# Redesigning an antibody Fv against an acyl carrier protein

The target, acyl carrier protein from Acidimicrobiales: MTTPTATRQDIVDTVYEACVEILQADRSTLSETTAFAADLEADSLALVEIVMVLEERFDLRIPEEDLDGVDTIGAAADLVSERLAAAA

The starting Fv, numbered sequentially along each chain: VH: QVQLVQSGPEVKKPGASVKVSCKASGYFSRYYYISWVRQAPGQGLEWLGWIDPEDGGTNYAQKFQGRVTMTTDTSTSTASMELRSLRSDDTAVYYCARGVRLDKSGGRPRLTNLFHPWGQGTLVTVSS VL: DIQMTQSPVSLSASVGDRVTITCRASQSVGNRLNWYQQKPGRAPKLLIYYASKLHTGGPSRFSGRGSETEFSLTISSLQPEDFATYYCQQGLEPPVTFGQGTKLEIK

Modelled complex:
């Protein structure tokens, strides 16, 4: 059995799940354009916690300085996709 | 955002026990500890210990070892702290607070023992 | 255990003043140093984490500096709502320890 490669949609879905778990977000309202702070009222620590979910799920390291400008669900998914591609 | 709501104030006699509860508005994240911190009137902050909601593992400050028991119930999102053999100098406001769990993925460790949010506090008065 | 020592213990200042509070650790804590603001009758509130990162919702007039054993919290232009007690706290290792607090009062 081959180990499945994460698709971008898998990454996006993981970010959705993290937002529901950590921010109590309504899954039906989430999209890639959803802003963590402006739309979900996430604080800086909630973003760190979401990133920890992503790091653990995808076996990554994301330095805190790389989170600057990661304002939306889609931007977070892009960052994770870039890191996974570089590790390949 | 998670909010932490604590049980109401308590008045106790020396030698008694007190149990303070702390309910999260959602569920406990696997990525944090629940810590307990107290503040005697006019004094600073004193850490009692923490509990890991995932496995129930605890770390108690040496001063409270043997007198304190911390538990969690993940089905109700509630942490509890019991302090036994109360003395008058245990009179304080007792706070629960959330701390971010240490990341075990290699590389750069994440914040630990960072307290946010805090519960509203529970006044425990110990007097004869 | 890592002992945290704040200075000053209390401070009187006027609205508009620049205020700096210091915190010294008895051994290196790297950047695992947090600052809390506490108003009377309220729980402490996280203000600065990782020595220098302003927590969301904190006013930009607050800044943190330092590493290892020497840290400071600066308020660039004091506002009426900033009169409170401030605590530093090391987050490196148990037992978790706080500074004794700095009470900032209106002059």
């Amino acid at each position: 059995m081959t180990t499945p490669t994460a698709t971008r949609q898998d990454i996006v879905d993981t970010v959705y799940e993290a937002c529901v778990e950590i921010l109590q977000a309504d899954r039906s309202t989430l999209s890639e354009t959803t802003a963590f702070a402006a739309d979900l009222e996430a604080d800086s620590l909630a973003l760190v916690e979401i990133v920890m979910v992503l790091e653990e799920r995808f076996d990554l390291r994301i330095p805190e300085e790389d989170l600057d400008g990661v304002d939306t669900i889609g931007a977070a998914a892009d960052l994770v996709s870039e890191r996974l591609a570089a590790a390949a | 955002q998670v909010q932490l709501v604590q049980s109401g104030p308590e008045v106790k006699k020396p030698g008694a026990s007190v149990k303070v509860s702390c309910k999260a508005s959602g569920y406990f994240s696997r990525y944090y500890y629940i810590s307990w911190v107290r503040q005697a009137p006019g004094q600073g902050l004193e850490w009692l210990g923490w509990i890991d909601p995932e496995d129930g593992g605890t770390n108690y400050a040496q001063k409270f070892q043997g007198r304190v028991t911390m538990t969690t119930d993940t089905s109700t999102s509630t942490a509890s702290m019991e302090l036994r053999s109360l003395r008058s100098d245990d009179t304080a406001v007792y706070y629960c607070a959330r701390g971010v769990r240490l990341d075990k993925s290699g590389g750069r460790p994440r914040l630990t023992n960072l307290f946010h949010p805090w519960g509203q506090g529970t006044l425990v008065t110990v007097s004869s | 255990d890592i002992q945290m020592t704040q200075s000053p213990v209390s401070l009187s200042a006027s609205v508009g003043d620049r205020v700096t509070i210091t915190c010294r650790a008895s051994q290196s804590v790297g950047n695992r140093l947090n600052w809390y603001q506490q108003k009377p009758g309220r729980a402490p509130k996280l203000l600065i984490y990782y020595a220098s990162k302003l927590h969301t919702g904190g006013p930009s007039r607050f800044s943190g500096r330092g590493s290892e054993t020497e840290f400071s919290l600066t308020i660039s232009s004091l506002q009426p709502e900033d009169f409170a007690t401030y605590y530093c706290q090391q987050g490196l290792e148990p037992p978790v320890t706080f500074g004794q607090g700095t009470k900032l009062e209106i002059k």

Nothing was tested at the bench, so every structure and every effect on binding here is a model's prediction.

## 1. Light Tyr49Phe

Predicted affinity rose with light Tyr49Phe, making this mutant the incumbent. The framework tyrosine had rested against target Ser44 and Leu45, and phenylalanine reached Val48 as well. Dropping the hydroxyl probably suited this greasy stretch of helix. The pose also shifted, letting heavy Ser29 hydrogen-bond to the backbone of target Glu21.

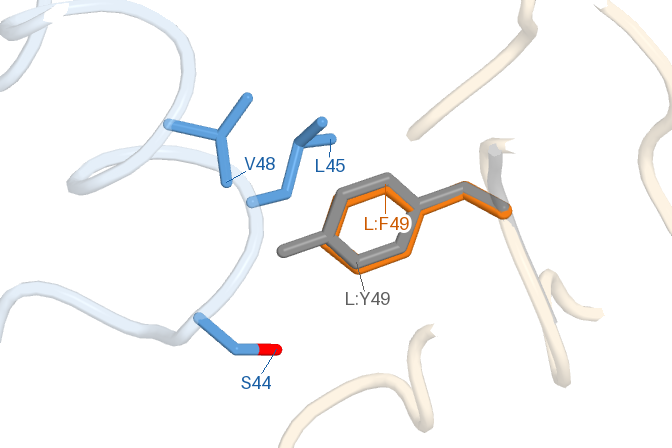
Light Tyr49Phe beside target Ser44, Leu45 and Val48, with the old side chain gray (overlaid on the new pose), the new one orange and the target blue. In every panel, a dashed line is a polar contact in that particular model; the discussion ignores those that don't recur across predictions.

## 2. Heavy Leu114Phe

Heavy Leu114Phe was expected to hurt badly. The CDR-H3 leucine had packed against target Leu45, whereas the mutant could not be placed with confidence. The ring may have been too bulky, but there were no reliable contacts to confirm that.

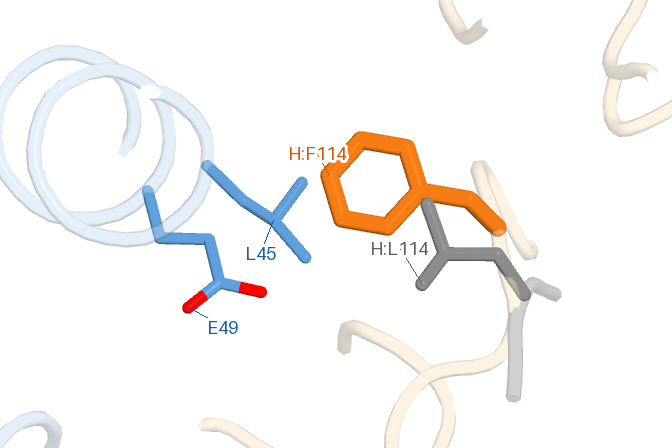
Heavy Leu114Phe near target Leu45 and Glu49.

## 3. Heavy Val100Phe, light Tyr50Val

Together, heavy Val100Phe and light Tyr50Val raised predicted affinity, and both were kept. In CDR-H3, valine had touched only target Glu49, while phenylalanine extended to Met52. In CDR-L2, shrinking the tyrosine gave up its packing on target Val48 and Met52. A ring against methionine was a plausible source of the gain, though neither replacement was tried alone.

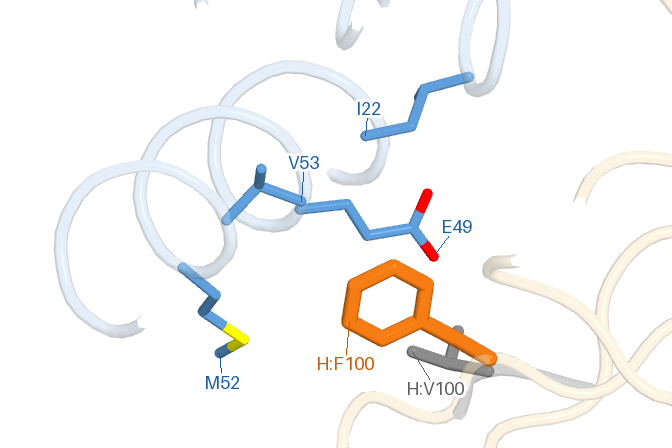
Heavy Val100Phe among target Ile22, Glu49, Met52 and Val53.

## 4. Heavy Phe100Leu, heavy Arg108Gly

Predicted affinity fell sharply with heavy Phe100Leu and Arg108Gly. Leucine still met target Glu49 and Met52, and neither residue at heavy 108 held a lasting contact, so the contacts left the drop unexplained. Leucine may have filled the space less well, or glycine may have loosened CDR-H3.

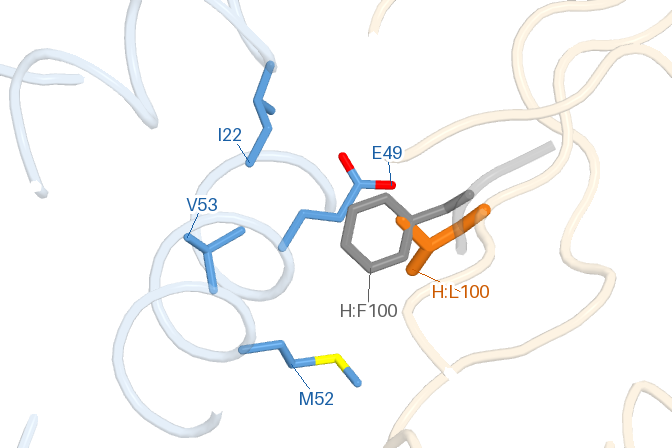
Heavy Phe100Leu with target Ile22, Glu49, Met52 and Val53.

## 5. Heavy Tyr27Gly, light Leu54Ser

The pairing of heavy Tyr27Gly with light Leu54Ser was expected to hurt. The CDR-H1 tyrosine had packed on target Val20 and Gln24 and hydrogen-bonded to both, but glycine only grazed Gln24. Light 54 kept its backbone hydrogen bond to target Ser44, making the missing ring the likelier cause.

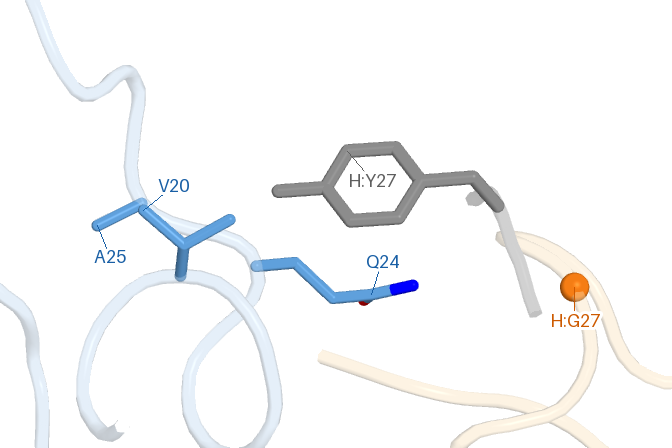
Heavy Tyr27Gly by target Val20, Gln24 and Ala25.

## 6. Heavy Tyr27Arg

On its own, heavy Tyr27Arg lowered predicted affinity. Arginine found no stable partner in place of the tyrosine's contacts, and as the pose moved, heavy Ser29 lost its hydrogen bonds to target Glu21. New salt bridges from heavy Arg30 to target Glu21 and Glu56 apparently did not compensate.

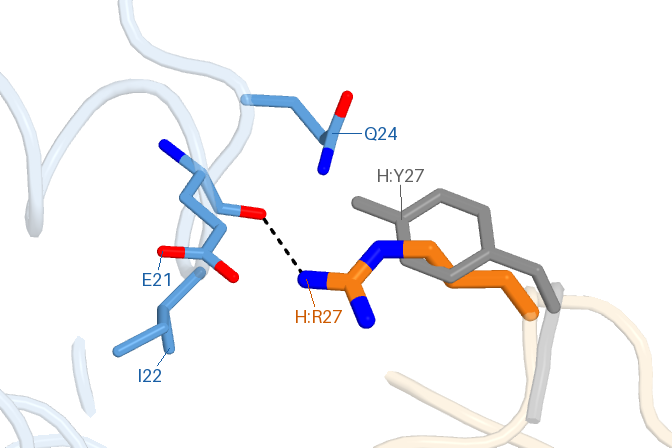
Heavy Tyr27Arg near target Glu21, Ile22 and Gln24, with the old binder overlaid on the new pose.

## 7. Heavy Ser29Asp, heavy Tyr31Phe, light Phe49His, light Val50Ile

Combining heavy Ser29Asp and Tyr31Phe with light Phe49His and Val50Ile cut predicted affinity steeply. Aspartate lost the serine's bonds to target Glu21, perhaps through charge repulsion. In the shifted pose, heavy Phe31 left target Glu21 and Ile22 for Met52, while light His49 retained only target Leu45. Light Ile50 gained target Glu64. The blame could not be pinned on any one replacement.

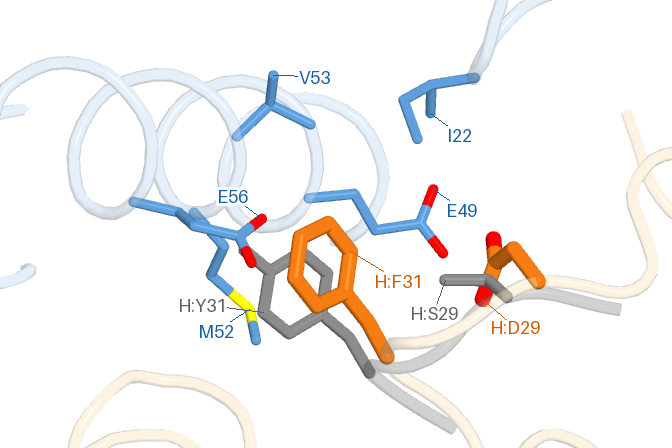
Heavy Tyr31Phe and Ser29Asp with target Ile22, Met52, Val53 and Glu56, the old binder overlaid on the new pose.

## 8. Heavy Tyr27Lys, Ser29Gly, Tyr32Pro and Gly106Ala

Heavy Tyr27Lys, Ser29Gly, Tyr32Pro and Gly106Ala were expected to do serious harm. None of the new residues engaged the target steadily. Heavy Gly106 had not either, but the others had anchored CDR-H1, with heavy Tyr32 packing on target Ile22 and hydrogen-bonding to Glu49. Stripping that loop probably drove the accompanying change of pose.

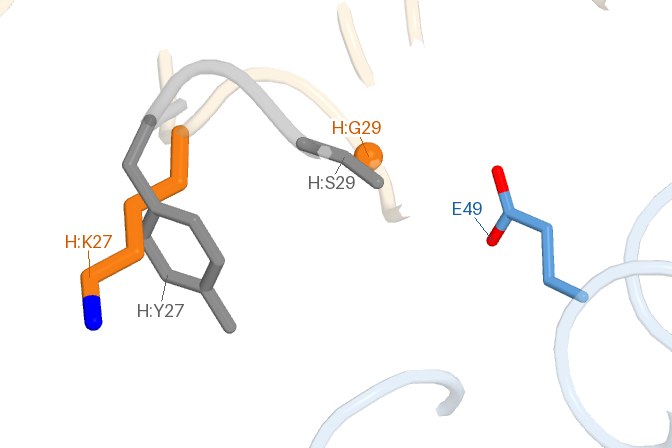
Heavy Tyr27Lys and Ser29Gly with target Glu49, the old binder overlaid on the new pose.

## 9. Light Val50Tyr, light His55Leu

Light Val50Tyr and His55Leu lifted predicted affinity and gave a new incumbent. The restored tyrosine again covered target Val48 and Met52. Also in CDR-L2, leucine traded the histidine's hydrogen bond to target Asp43 for packing on Leu45. Both added nonpolar contact with the same helix, so either could have helped.

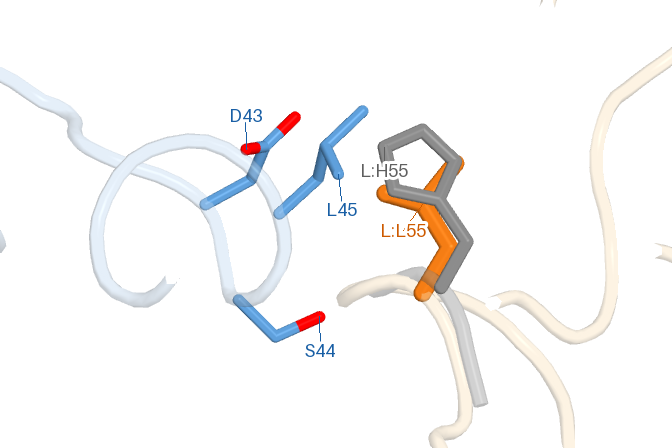
Light His55Leu beside target Asp43, Ser44 and Leu45.

## 10. Heavy Gly107Thr, heavy Arg110Ala

Predicted affinity held about level with heavy Gly107Thr and Arg110Ala, so the incumbent stayed. Heavy 107 had no steady contact either way. Alanine gave up the arginine's packing on target Met52 and its salt bridge to Glu55. These may have been worth little, or been offset by a new hydrogen bond from heavy Tyr31 to target Arg57.

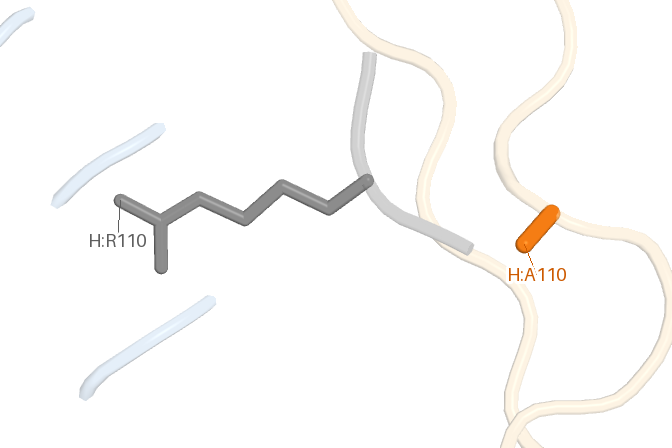
Heavy Arg110Ala, with the old binder overlaid on the new pose and no target residue near enough to draw.

## 11. Heavy Ser105Pro, heavy Arg108Gly

Heavy Ser105Pro with Arg108Gly was expected to make little difference and was not kept. Proline still touched target Glu56 but lacked the serine's backbone hydrogen bond, and glycine lost a salt bridge to target Asp59. This tolerance of glycine hinted that heavy Phe100Leu had been the costlier replacement in mutant 4.

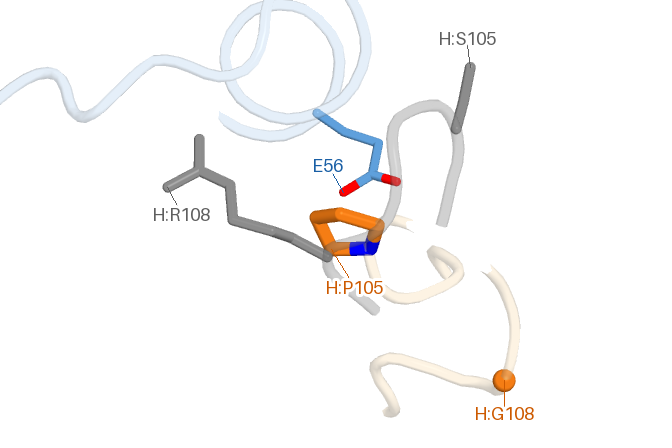
Heavy Ser105Pro and Arg108Gly near target Glu56, with the old binder overlaid on the new pose.

## 12. Heavy Ser29Val, light Leu54Arg

A large fall in predicted affinity followed heavy Ser29Val and light Leu54Arg. No trustworthy pose emerged, leaving the cause uncertain. Valine lacked the hydroxyl that serine had offered target Glu21. Light Leu54 had bonded to target Ser44 through its backbone, which arginine could in principle have done too.

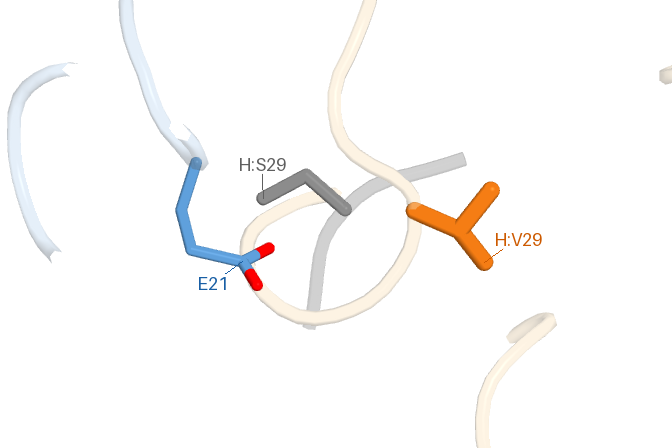
Heavy Ser29Val by target Glu21, with the mutant overlaid on the earlier pose.

## 13. Heavy Asp103Ser, heavy Arg108Lys

Heavy Asp103Ser and Arg108Lys left predicted affinity essentially unchanged, and the incumbent stood. Serine, like aspartate, merely brushed target Glu56, while lysine did not keep the salt bridge to Asp59. Polar contacts from this part of CDR-H3 again looked dispensable, perhaps because water competed for them.

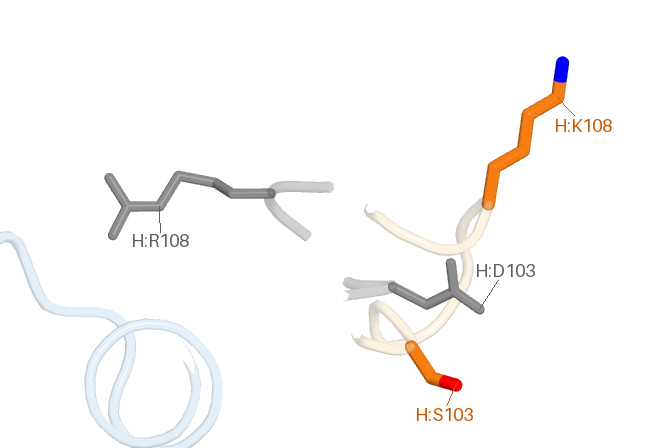
Heavy Arg108Lys and Asp103Ser, with the old binder overlaid on the new pose and no target residue within drawing range.

## 14. Heavy Tyr32Val, heavy Phe100Leu

With heavy Tyr32Val and Phe100Leu, predicted affinity plunged. Valine lost the tyrosine's packing on target Ile22 and its hydrogen bond to Glu49. Leucine slid from target Met52 toward Leu45 as the pose changed. Both rings had leaned on target Glu49, so shrinking them together probably hollowed out the middle of the interface.

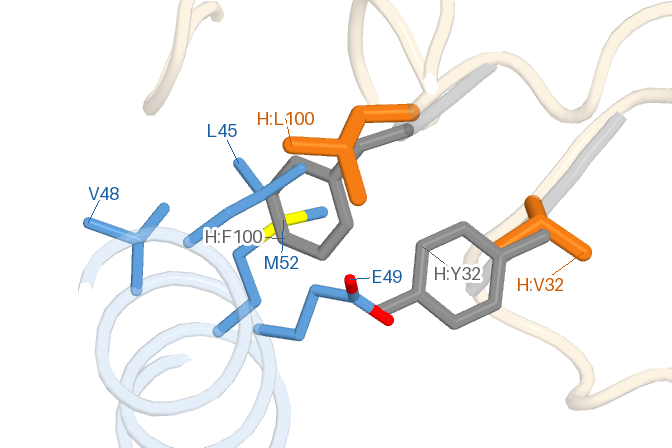
Heavy Phe100Leu and Tyr32Val with target Leu45, Val48, Glu49 and Met52, the old binder overlaid on the new pose.

## 15. Heavy Tyr31Phe, light Phe49Tyr

Heavy Tyr31Phe plus light Phe49Tyr was expected to hurt greatly. Without its hydroxyl, heavy 31 lost a hydrogen bond to target Glu17 and moved from Glu21 and Ile22 toward Met52, as in mutant 7. Light Tyr49 hydrogen-bonded to target Ser44 and Glu64 but left Val48. The hydroxyl seemed useful on the heavy-chain ring and unwelcome on the light-chain one.

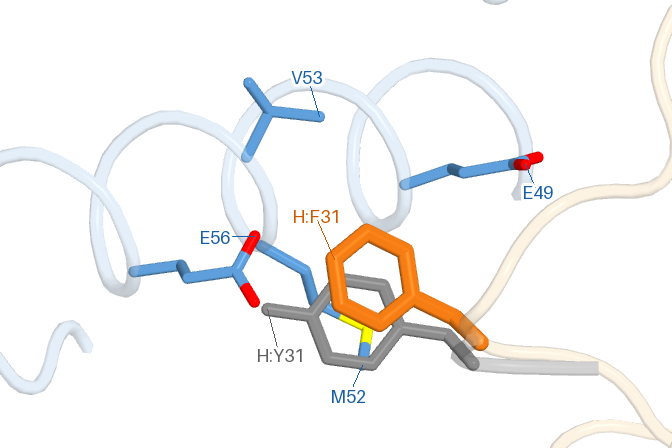
Heavy Tyr31Phe with target Glu49, Met52, Val53 and Glu56, the old binder overlaid on the new pose.

## 16. Heavy Tyr31His, light Phe49Thr

Predicted affinity dropped heavily for heavy Tyr31His with light Phe49Thr. Histidine kept the tyrosine's packing on target Glu21, Ile22 and Val53, but hydrogen-bonded to Glu21 instead of Glu17. Threonine held only target Val48, abandoning Ser44 and Leu45. Both side chains may have been too short.

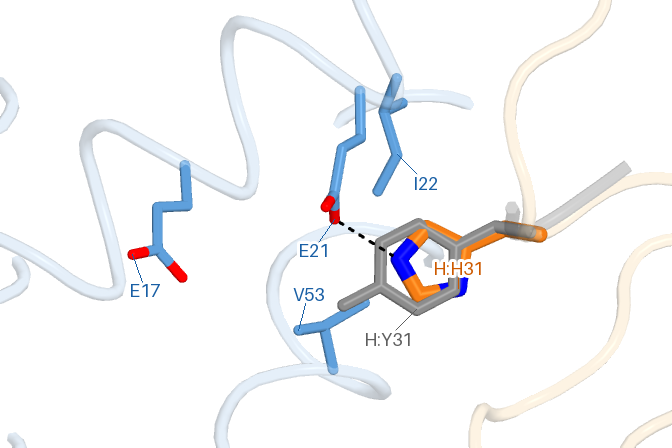
Heavy Tyr31His among target Glu17, Glu21, Ile22 and Val53.

## 17. Light Arg32Trp, light Leu55Ile

Light Arg32Trp and Leu55Ile were expected to hurt severely. The CDR-L1 arginine had scarcely reached target Met52, tryptophan made no steady contact, and isoleucine still packed on target Leu45. These local changes explained little. The cost may have been indirect, since heavy Tyr32 lost target Ile22, heavy Leu102 lost target Val53, and heavy Arg110 approached the like-charged target Arg61.

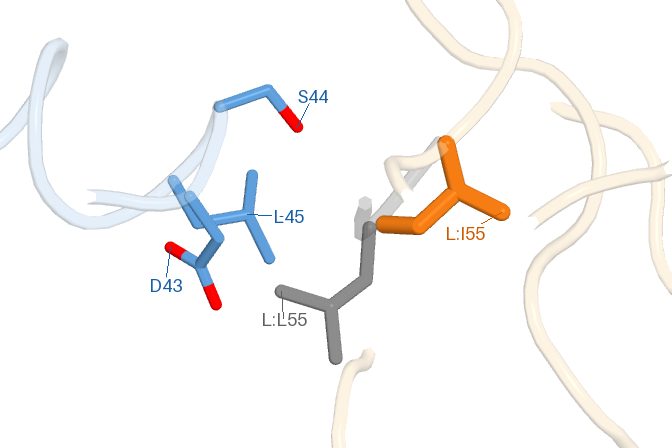
Light Leu55Ile beside target Asp43, Ser44 and Leu45.

## 18. Heavy Tyr27Arg, Asp103Arg and Leu114Ile, light Lys53Arg

Heavy Tyr27Arg, Asp103Arg and Leu114Ile with light Lys53Arg raised predicted affinity, and all were carried forward. Unlike in mutant 6, heavy Arg27 formed a salt bridge with target Glu21, replacing the tyrosine's contacts with Val20 and Gln24. Heavy Arg103 only skimmed target Glu56, and heavy Ile114 stayed on target Leu45. Light Arg53 kept the lysine's salt bridge to target Glu64 and packed there instead of on Val48. Extra positive charge plausibly suited this acidic surface, though no single replacement could be credited.

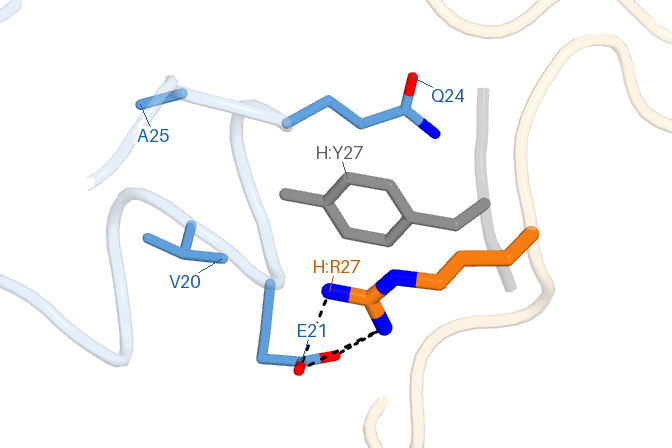
Heavy Tyr27Arg near target Val20, Glu21, Gln24 and Ala25.

## What this target wanted

Mutant 18 was the best design overall, with a confidently modelled interface and predicted affinity far above the start. It carried heavy Tyr27Arg, Val100Phe, Asp103Arg and Leu114Ile, plus light Tyr49Phe, Lys53Arg and His55Leu.

Its sequence: VH: QVQLVQSGPEVKKPGASVKVSCKASGRFSRYYYISWVRQAPGQGLEWLGWIDPEDGGTNYAQKFQGRVTMTTDTSTSTASMELRSLRSDDTAVYYCARGFRLRKSGGRPRLTNIFHPWGQGTLVTVSS VL: DIQMTQSPVSLSASVGDRVTITCRASQSVGNRLNWYQQKPGRAPKLLIFYASRLLTGGPSRFSGRGSETEFSLTISSLQPEDFATYYCQQGLEPPVTFGQGTKLEIK

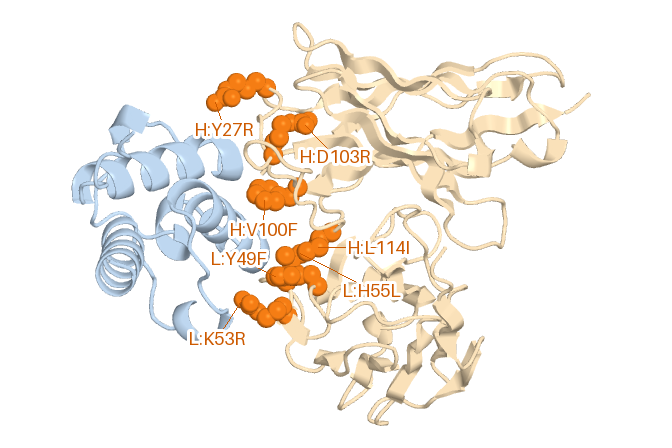
The final complex, with the target pale blue, the binder pale orange and side chains that differ from the start as orange spheres.

The predictions favored nonpolar cover for the target's helices: phenylalanine at heavy 100 against target Ile22, Glu49 and Met52, phenylalanine at light 49 over target Leu45 and Val48, and leucine or isoleucine at heavy 114 on target Leu45. Leucine at light 55, beside target Asp43 and Leu45, fitted too.

Toward the target's Glu17, Glu21 and Glu49, they favored hydroxyls from heavy Tyr31, Ser29 and Tyr32, respectively. Arginines at heavy 27 and light 53 paired with target Glu21 and Glu64, although heavy Arg27 succeeded only alongside other replacements. Heavy 103, 105, 107, 108 and 110 looked comparatively tolerant.

The predictions argued against phenylalanine at heavy 114 and polar groups at light 49. Mutants that removed the hydroxyl at heavy 29 or 31, or shrank the rings at heavy 32 or 100, also fared badly, though always with other replacements present.